Designing a minibinder against bacterial EPSP synthase

The site on bacterial EPSP synthase considered here poses a problem of mixed chemistry. Its helices present leucine, isoleucine, valine and phenylalanine close to acidic and basic side chains, so a binder must cover nonpolar surface while accommodating the neighbouring charges. All structures and changes in binding described here come from computation, and none from experiment.

The target sequence is: MIRPQKLHNIEIPEELIPNIIDEIPILSILAARSEGTLVLRHASELRFKESDRIKAIVQNLRQIGVEVEEFEDGFQVCGPQSFKGGKITTFGDHRIAMSFAIADLLSDEPIEPDDPDCAAVSFPDFYHILKSVVQA

The starting design, an 80-residue minibinder, is: MKKLKKILKKALKIAKENGEISEDEEKITEEFIDELLEVEENAPKSEIRRKIIEVYLKYVRKYGPIPIFSLLLIIFFAGL

Predicted complex (target, then binder):
């Protein structure tokens, strides 16, 4: 039985999923540190990106000490929770790699990816924008 | 928040100069940044982070996806 916390839930309507699909990895990290529960459903498309991103998000959050419930078409995470660190698997997925590199900034112990270069190699446009901001 | 505001505004300016966003998208993005920065600074960080998610969802519901928003969320989250 799911807990009755509707007033603190952030449920994402099905029609909004296409608008946010690429931000779901970073949103999962943010949500784990946020007050309330992010409830994601209707997002089966995530399983067919660079990796199965639902599996990647759920597995890696659990690996760093975060309780998360997996659904066939999504997941939910109730925050705030601590990031305790640990080894995570990028699956060669640049958004997974970047999201958990950002999580490492707030982690009690290091978050160690299996492919530490994945984010840097896979994000040339992203790195270009960040470098331009720093130099400007 | 002052340093974060400068970084976010610079990121927007550079994206506009590089032709990566339209003028309409720039205006929407400026509103998004300003609203993110209005979040209560004295609140616990977990509540600030929740508000960031709520503001993000509000904007993408109203205006649809805007490509620069991923970068802005990352910058804001890293700056908290």
């Amino acid at each position: 039985m799911i807990r009755p916390q509707k007033l603190h839930n952030i449920e994402i309507p099905e029609e909004l999923i296409p608008n946010i699909i690429d931000e779901i990895p970073i949103l999962s990290i943010l949500a784990a540190r946020s007050e309330g529960t992010l409830v994601l459903r209707h997002a089966s498309e995530l399983r067919f990106k660079e990796s199965d991103r639902i599996k990647a998000i759920v597995q890696n959050l659990r690996q760093i000490g975060v309780e998360v419930e997996e659904f066939e078409d999504g997941f939910q995470v109730c925050g705030p929770q601590s990031f305790k660190g640990g080894k995570i698997t990028t699956f060669g997925d640049h958004r997974i790699a970047m999201s958990f590199a950002i999580a490492d900034l707030l982690s009690d112990e290091p978050i160690e990816p299996d492919d530490p270069d994945c984010a840097a190699v896979s994000f040339p446009d992203f790195y270009h924008i960040l470098k331009s901001v720093v130099q400007a | 928040m002052k340093k974060l505001k400068k970084i976010l505004k610079k990121a927007l300016k550079i994206a506009k100069e590089n032709g990566e966003i339209s003028e309409d998208e720039e205006k929407i993005t400026e509103e998004f940044i300003d609203e993110l920065l209005e979040v209560e600074e004295n609140a616990p960080k977990s509540e600030i982070r929740r508000k960031i998610i709520e503001v993000y969802l509000k904007y993408v519901r109203k205006y649809g996806p805007i490509p620069i928003f991923s970068l802005l969320l990352i910058i804001f989250f890293a700056g908290l």

This binder meets the target mainly through its third and fourth helices. Each round makes one or more replacements in the parent sequence, meaning the best design so far, and compares the variant with it.

Round 1. The binder receives isoleucine in place of Glu54, in helix 3, and asparagine in place of Leu73, in helix 4. Glu54 has no lasting contact with the target, and Leu73 only grazes the target's Leu27. The variant ranks far worse and cannot be placed reliably on the target. Such sparse contacts do not explain the loss, although either replacement might disturb the binder's own fold.

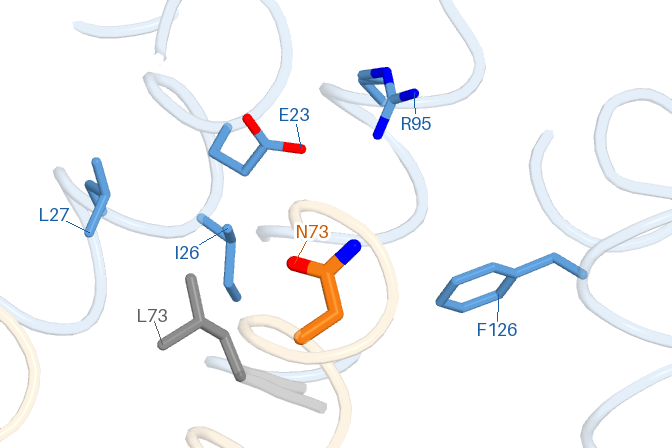
Asparagine in place of Leu73, overlaid on the parent's pose near target Ile26, Leu27 and Phe126, with the old side chain gray, the new one orange and the target's residues blue. Throughout, dashed lines are the polar contacts of just the one model drawn; the description keeps to bonds found in a majority of the models.

Round 2. Helix 4 takes arginine in place of Ser70, which lies against the target's Glu23 and forms a hydrogen bond with it. Predicted affinity is higher, and this variant becomes the parent sequence. Arg70 makes a salt bridge with Glu23 and also reaches the target's Ile26. Charge pairing and added nonpolar contact probably outweigh any repulsion from the target's nearby Arg95.

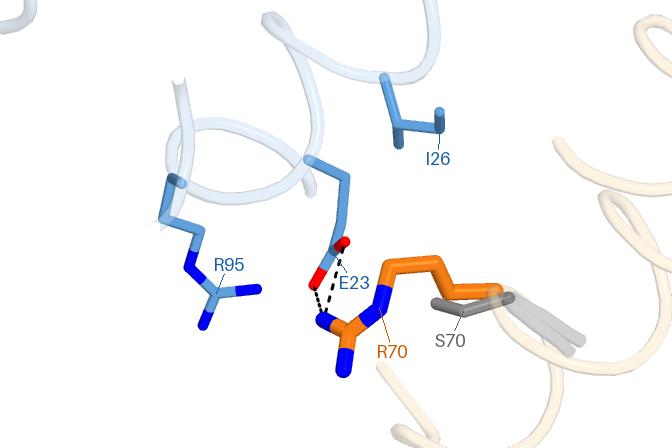
Arginine in place of Ser70, with target Glu23, Ile26 and Arg95.

Round 3. The replacement is arginine in place of Lys10, a helix 1 residue that makes no persistent contact with the target. The variant scores about level with the parent, which is retained. Arginine finds no partner either, so exchanging one positive side chain for another appears to matter little here.

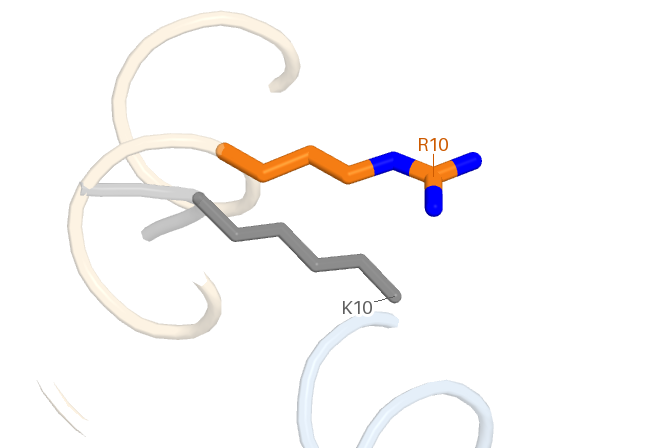
Arginine in place of Lys10, with no target residue near enough to be shown.

Round 4. Helix 3 carries histidine in place of Arg49 and glutamate in place of Leu57. Arg49 rests against the target's Arg33 and Ser34, despite sharing a charge with the former, while Leu57 touches the target's Leu16. The pair scores far below the parent, and no dependable complex emerges. A carboxylate beside leucine is plausibly costly, but its effect cannot be separated from that of removing Arg49.

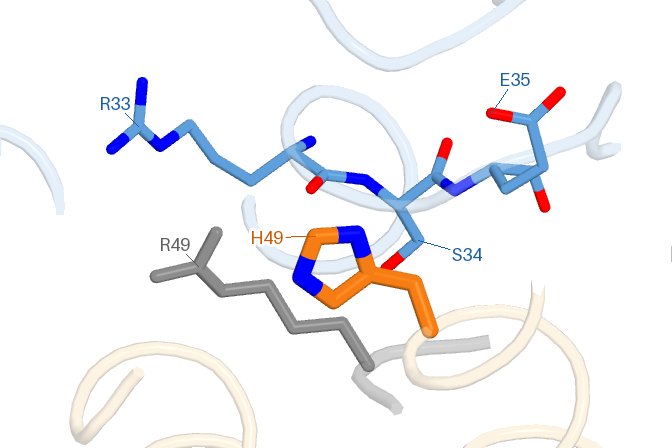
Histidine in place of Arg49, overlaid on the parent's pose beside target Arg33, Ser34 and Glu35.

Round 5. This variant has asparagine in place of both Arg49 and Leu71. The arginine adjoins the target's Arg33 and Ser34, and the leucine, in helix 4, lies on the target's Phe126. Predicted affinity is far lower, and the binder's position is uncertain. Both side chains become small and polar, so lost packing at either position could be responsible.

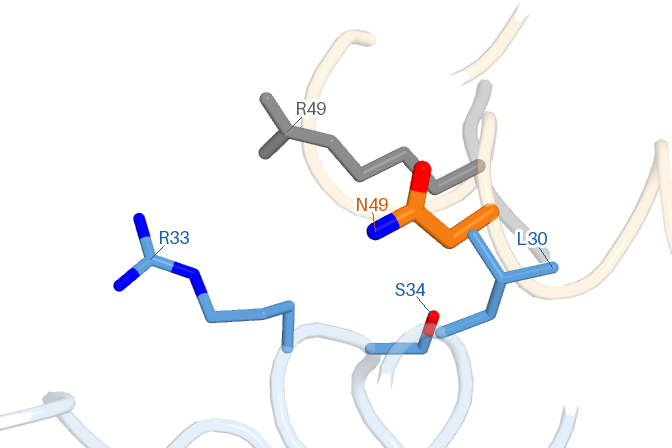
Asparagine in place of Arg49, with target Leu30, Arg33 and Ser34.

Round 6. Helix 3 receives isoleucine in place of Arg61, which forms a salt bridge with the target's Glu15 and touches its Leu16. The design ranks far worse. Isoleucine keeps the Leu16 contact, and the binder's Leu57 and Val60 gain contacts nearby, but the salt bridge is gone. Extra packing apparently cannot compensate for losing this partner to Glu15.

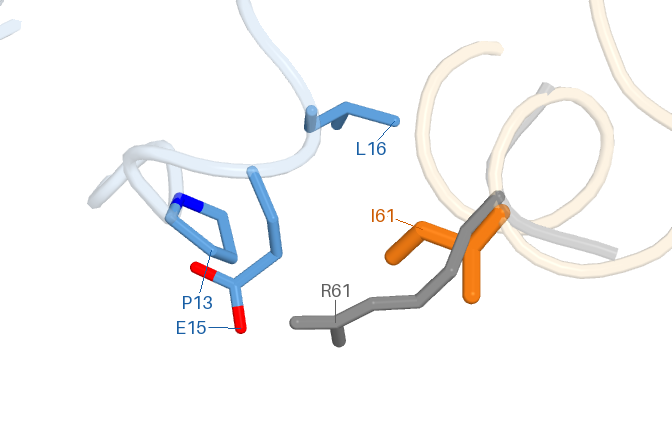
Isoleucine in place of Arg61, with target Pro13, Glu15 and Leu16.

Round 7. Asparagine in place of Arg49 and of Leu71 is now combined with phenylalanine in place of Gly79. The first two residues contact the target's Arg33 and Ser34, and its Phe126, respectively, whereas the glycine, in helix 4, has no regular partner. The variant scores far below the parent, without a credible binding arrangement. Adding the aromatic ring does not rescue the combination from round 5.

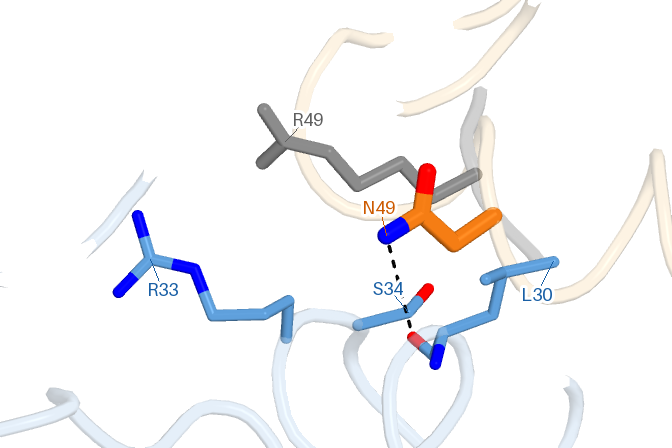
Asparagine in place of Arg49, shown near target Leu30, Arg33 and Ser34.

Round 8. The binder has isoleucine in place of Val60, a helix 3 residue that touches the target's Ile20. Predicted affinity is essentially unchanged, and the parent is kept. The larger side chain reaches the target's Leu16 and Asn19 as well as Ile20. There seems to be room for the extra carbon, but little to gain from it.

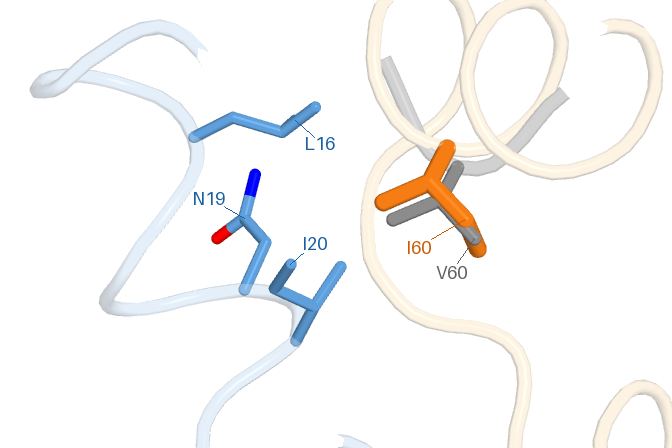
Isoleucine in place of Val60, with target Leu16, Asn19 and Ile20.

Round 9. The sole replacement is lysine in place of Arg49, beside the target's Arg33 and Ser34. It ranks far worse, and the complex can no longer be modelled with confidence. Since lysine preserves the positive charge, the result suggests that something particular to arginine matters, perhaps the packing of its flat guanidinium group. It also makes position 49 a suspect in rounds 4, 5 and 7.

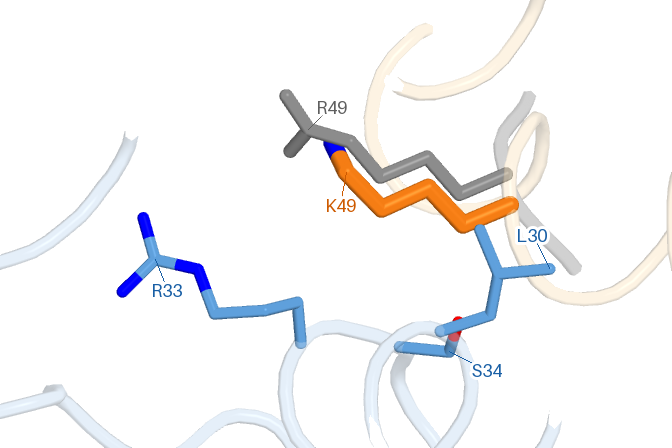
Lysine in place of Arg49, with target Leu30, Arg33 and Ser34.

Round 10. The variant combines glutamine in place of Arg49, arginine in place of Tyr56 and alanine in place of Pro65. On the target, Arg49 touches Arg33 and Ser34, Tyr56 of helix 3 covers Ile20 and Leu27, and the loop residue Pro65 meets Asn19. Predicted affinity falls far below the parent's, with no reliable placement. Removing Arg49 might suffice, though bringing a charge to the nonpolar patch under Tyr56 could contribute.

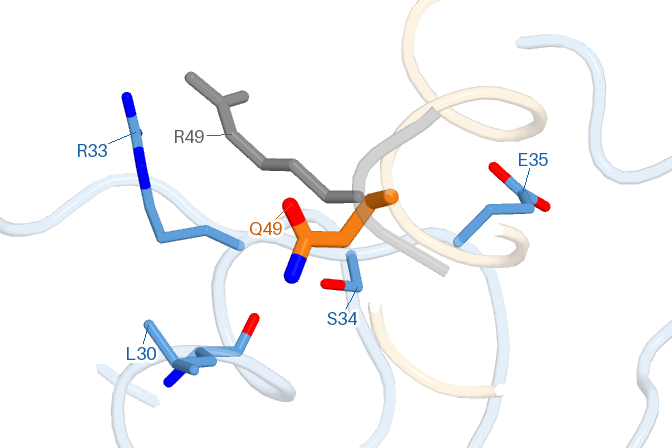
Glutamine in place of Arg49, overlaid on the parent's pose near target Leu30, Arg33, Ser34 and Glu35.

Round 11. The replacements are aspartate in place of Asn18, leucine in place of Gly64 and glutamine in place of Arg70. Asn18, in helix 1, has no stable contact, and the loop residue Gly64 just brushes the target's Asn19. Arg70 pairs with the target's Glu23 and touches its Ile26. The design scores far below the parent. The binder shifts, Asp18 approaches the target's like-charged Asp125, and Leu64 still only brushes Asn19. Gln70 forms a hydrogen bond with the target's Arg95 but gives up the salt bridge. Either electrostatic change could account for the decline.

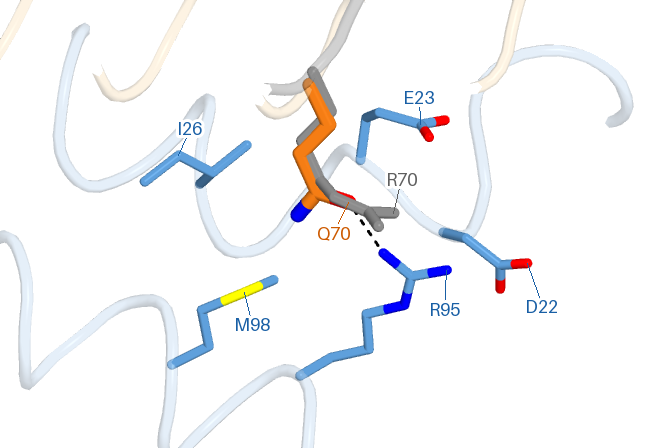
Glutamine in place of Arg70, with target Glu23, Ile26 and Arg95.

Round 12. Helix 4 carries phenylalanine in place of Ile74, which sits among the target's Ile26, Ile102, Phe126 and Leu130. The variant ranks worse. The ring gains the target's Met98 but loses Leu130, and the binder moves, parting its Arg50 from the target's Glu35 while making some contacts elsewhere. The pocket probably fits a branched aliphatic side chain better than a bulky ring.

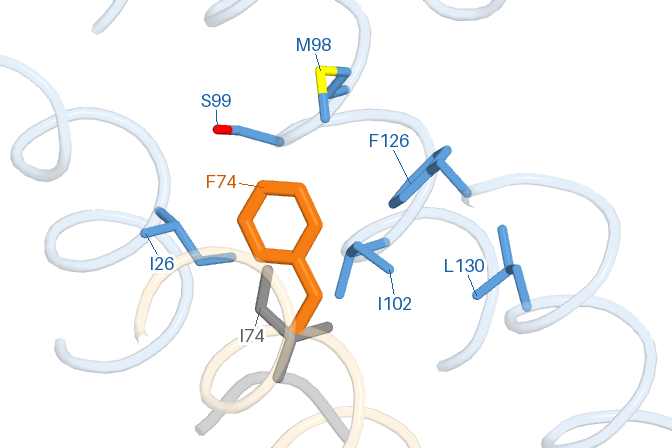
Phenylalanine in place of Ile74, among target Ile26, Met98, Ile102, Phe126 and Leu130.

Round 13. Helix 3 takes leucine in place of Arg50. This arginine lies against the target's His8, Ile10 and Glu35, and forms hydrogen bonds to the backbone of His8, Asn9 and Glu35. Predicted affinity is lower. Leucine preserves the packing in a shifted complex, but its side chain cannot donate hydrogen bonds, which is the likely cost.

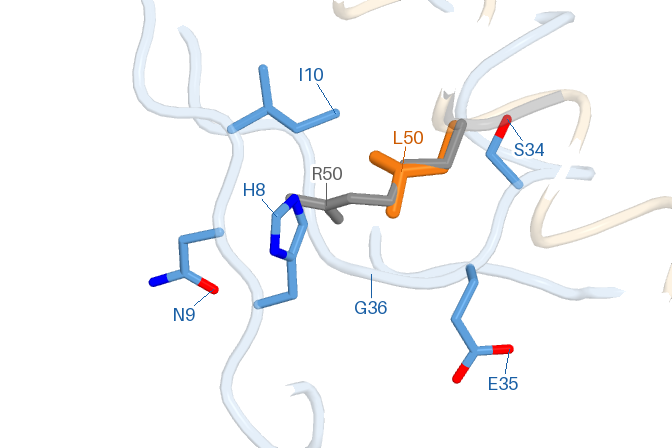
Leucine in place of Arg50, with target His8, Asn9, Ile10 and Glu35.

Round 14. The binder receives tyrosine in place of Ile14, aspartate in place of Glu47 and lysine in place of Arg49. Ile14, in helix 1, touches the target's Ile129, while the two helix 3 residues meet its Glu35, and its Arg33 and Ser34, respectively. The combination ranks far worse and yields no trustworthy complex. Lys49 alone does the same in round 9, so little can be inferred about the other replacements.

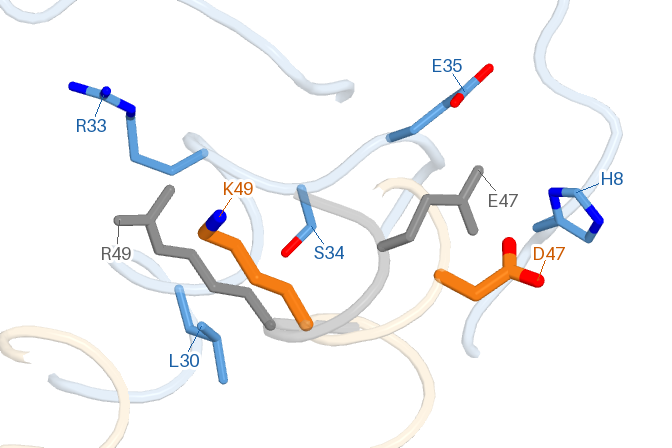
Lysine in place of Arg49 and aspartate in place of Glu47, with target Arg33, Ser34 and Glu35.

Round 15. The replacement is lysine in place of Arg50, the residue that packs against and hydrogen-bonds to the target around His8 and Glu35. This variant scores far below the parent. Lysine touches only the target's Ile10 and makes none of the backbone hydrogen bonds. Leucine, which keeps the packing, costs less, suggesting that arginine contributes through shape and hydrogen bonding more than through charge alone.

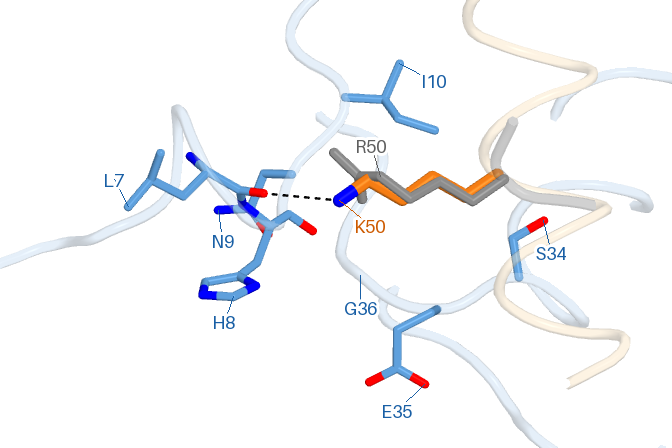
Lysine in place of Arg50, with target His8, Asn9, Ile10 and Glu35.

Round 16. The variant has lysine in place of Asn18, asparagine in place of Leu71 and phenylalanine in place of Gly79. Of the old residues, only Leu71 has a consistent partner, the target's Phe126. The design ranks better, and all three replacements enter the parent sequence. Lys18 forms a salt bridge with the target's Asp125, Asn71 keeps the Phe126 contact, and Phe79 reaches the target's Val133. The new charge pair and aromatic contact may both help, but neither is isolated. That Asn71 is tolerated here points further to the loss of Arg49 in rounds 5 and 7.

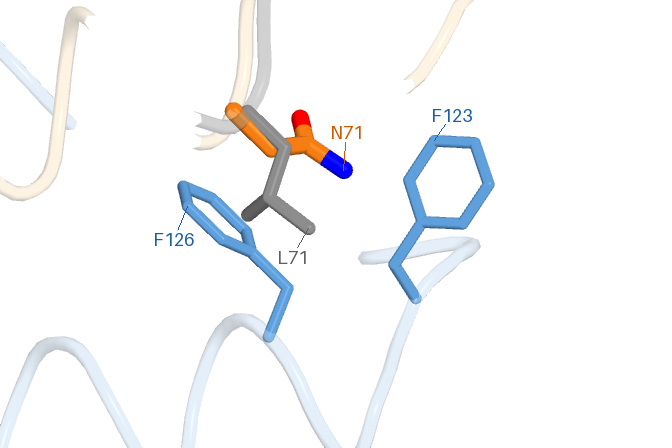
Asparagine in place of Leu71, with target Phe123 and Phe126.

Round 17. Helix 3 carries glutamate in place of Arg49, reversing the charge that lies against the target's Arg33 and Ser34. Predicted affinity is lower, and the parent stands. Glu49 retains the Ser34 contact but neither touches Arg33 nor forms a salt bridge with it. Arginine's packing may be worth more than relief from like-charge repulsion, although the contacts do not fully explain this preference.

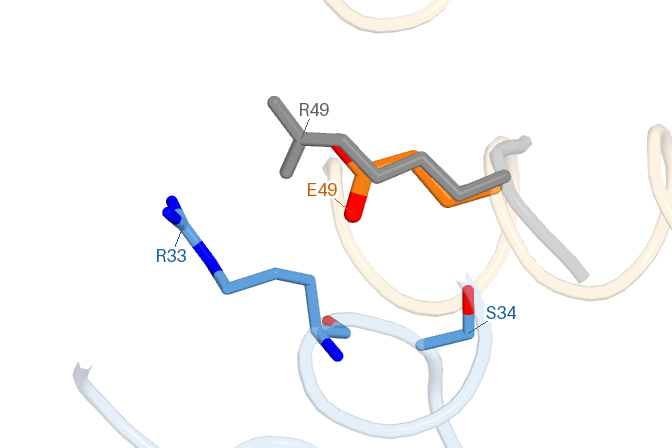
Glutamate in place of Arg49, with target Arg33 and Ser34.

Round 18. The binder takes alanine in place of Pro65, the loop residue on the target's Asn19, and isoleucine in place of Ala78, a helix 4 residue that only skims the target's Leu130, Val133 and Val134. The variant scores above the parent, and both replacements are kept. Ile78 settles against the target's Leu105 and Leu130, while Ala65 only grazes its Asn19 and Ile20. The binder's Lys10 and Ile14 gain contacts at the target's Ser132, though some helix 3 contacts lapse, including Arg50's hydrogen bond to His8. Better filling of the nonpolar surface is a plausible cause, but the two replacements cannot be credited separately.

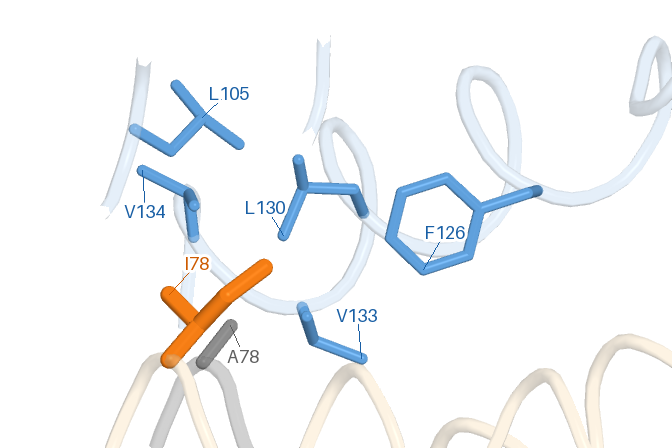
Isoleucine in place of Ala78, with target Leu105, Leu130, Val133 and Val134.

The round 18 variant is the best design overall. It carries Lys18, Ala65, Arg70, Asn71, Ile78 and Phe79, ranks far better than the starting design and has a confidently predicted interface.

Its sequence is: MKKLKKILKKALKIAKEKGEISEDEEKITEEFIDELLEVEENAPKSEIRRKIIEVYLKYVRKYGAIPIFRNLLIIFFIFL

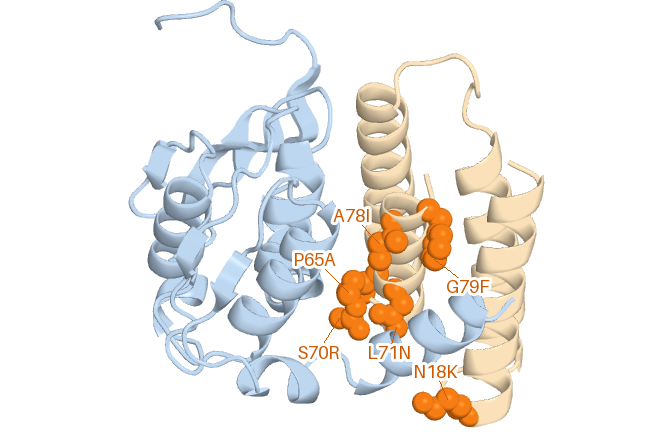
The final complex, with the target pale blue, the binder pale orange and the side chains that differ from the start as orange spheres.

The predictions favor a nonpolar centre bordered by arginines. On the binder, Arg70 and Arg61 pair with the target's Glu23 and Glu15, Arg50 fits among its His8, Ile10 and Glu35, and Arg49 lies against its Arg33 and Ser34. Between these, binder Ile53, Tyr56, Leu57 and Val60 cover nonpolar surface, with isoleucine serving about equally well at 60. In helix 4, Ile74 suits the pocket by the target's Ile26, Ile102 and Phe126. Larger nonpolar side chains at binder positions 78 and 79 and lysine at 18 also appear in favored designs, though only in combination with other replacements.

The predictions argue against substituting lysine for Arg49 or Arg50, reversing the charge at 49, trading Arg50 or Arg61 for a purely nonpolar side chain, and putting phenylalanine at 74. Less certainly, they also discourage an acidic residue facing the target's Asp125 and charged residues at binder positions 56 and 57.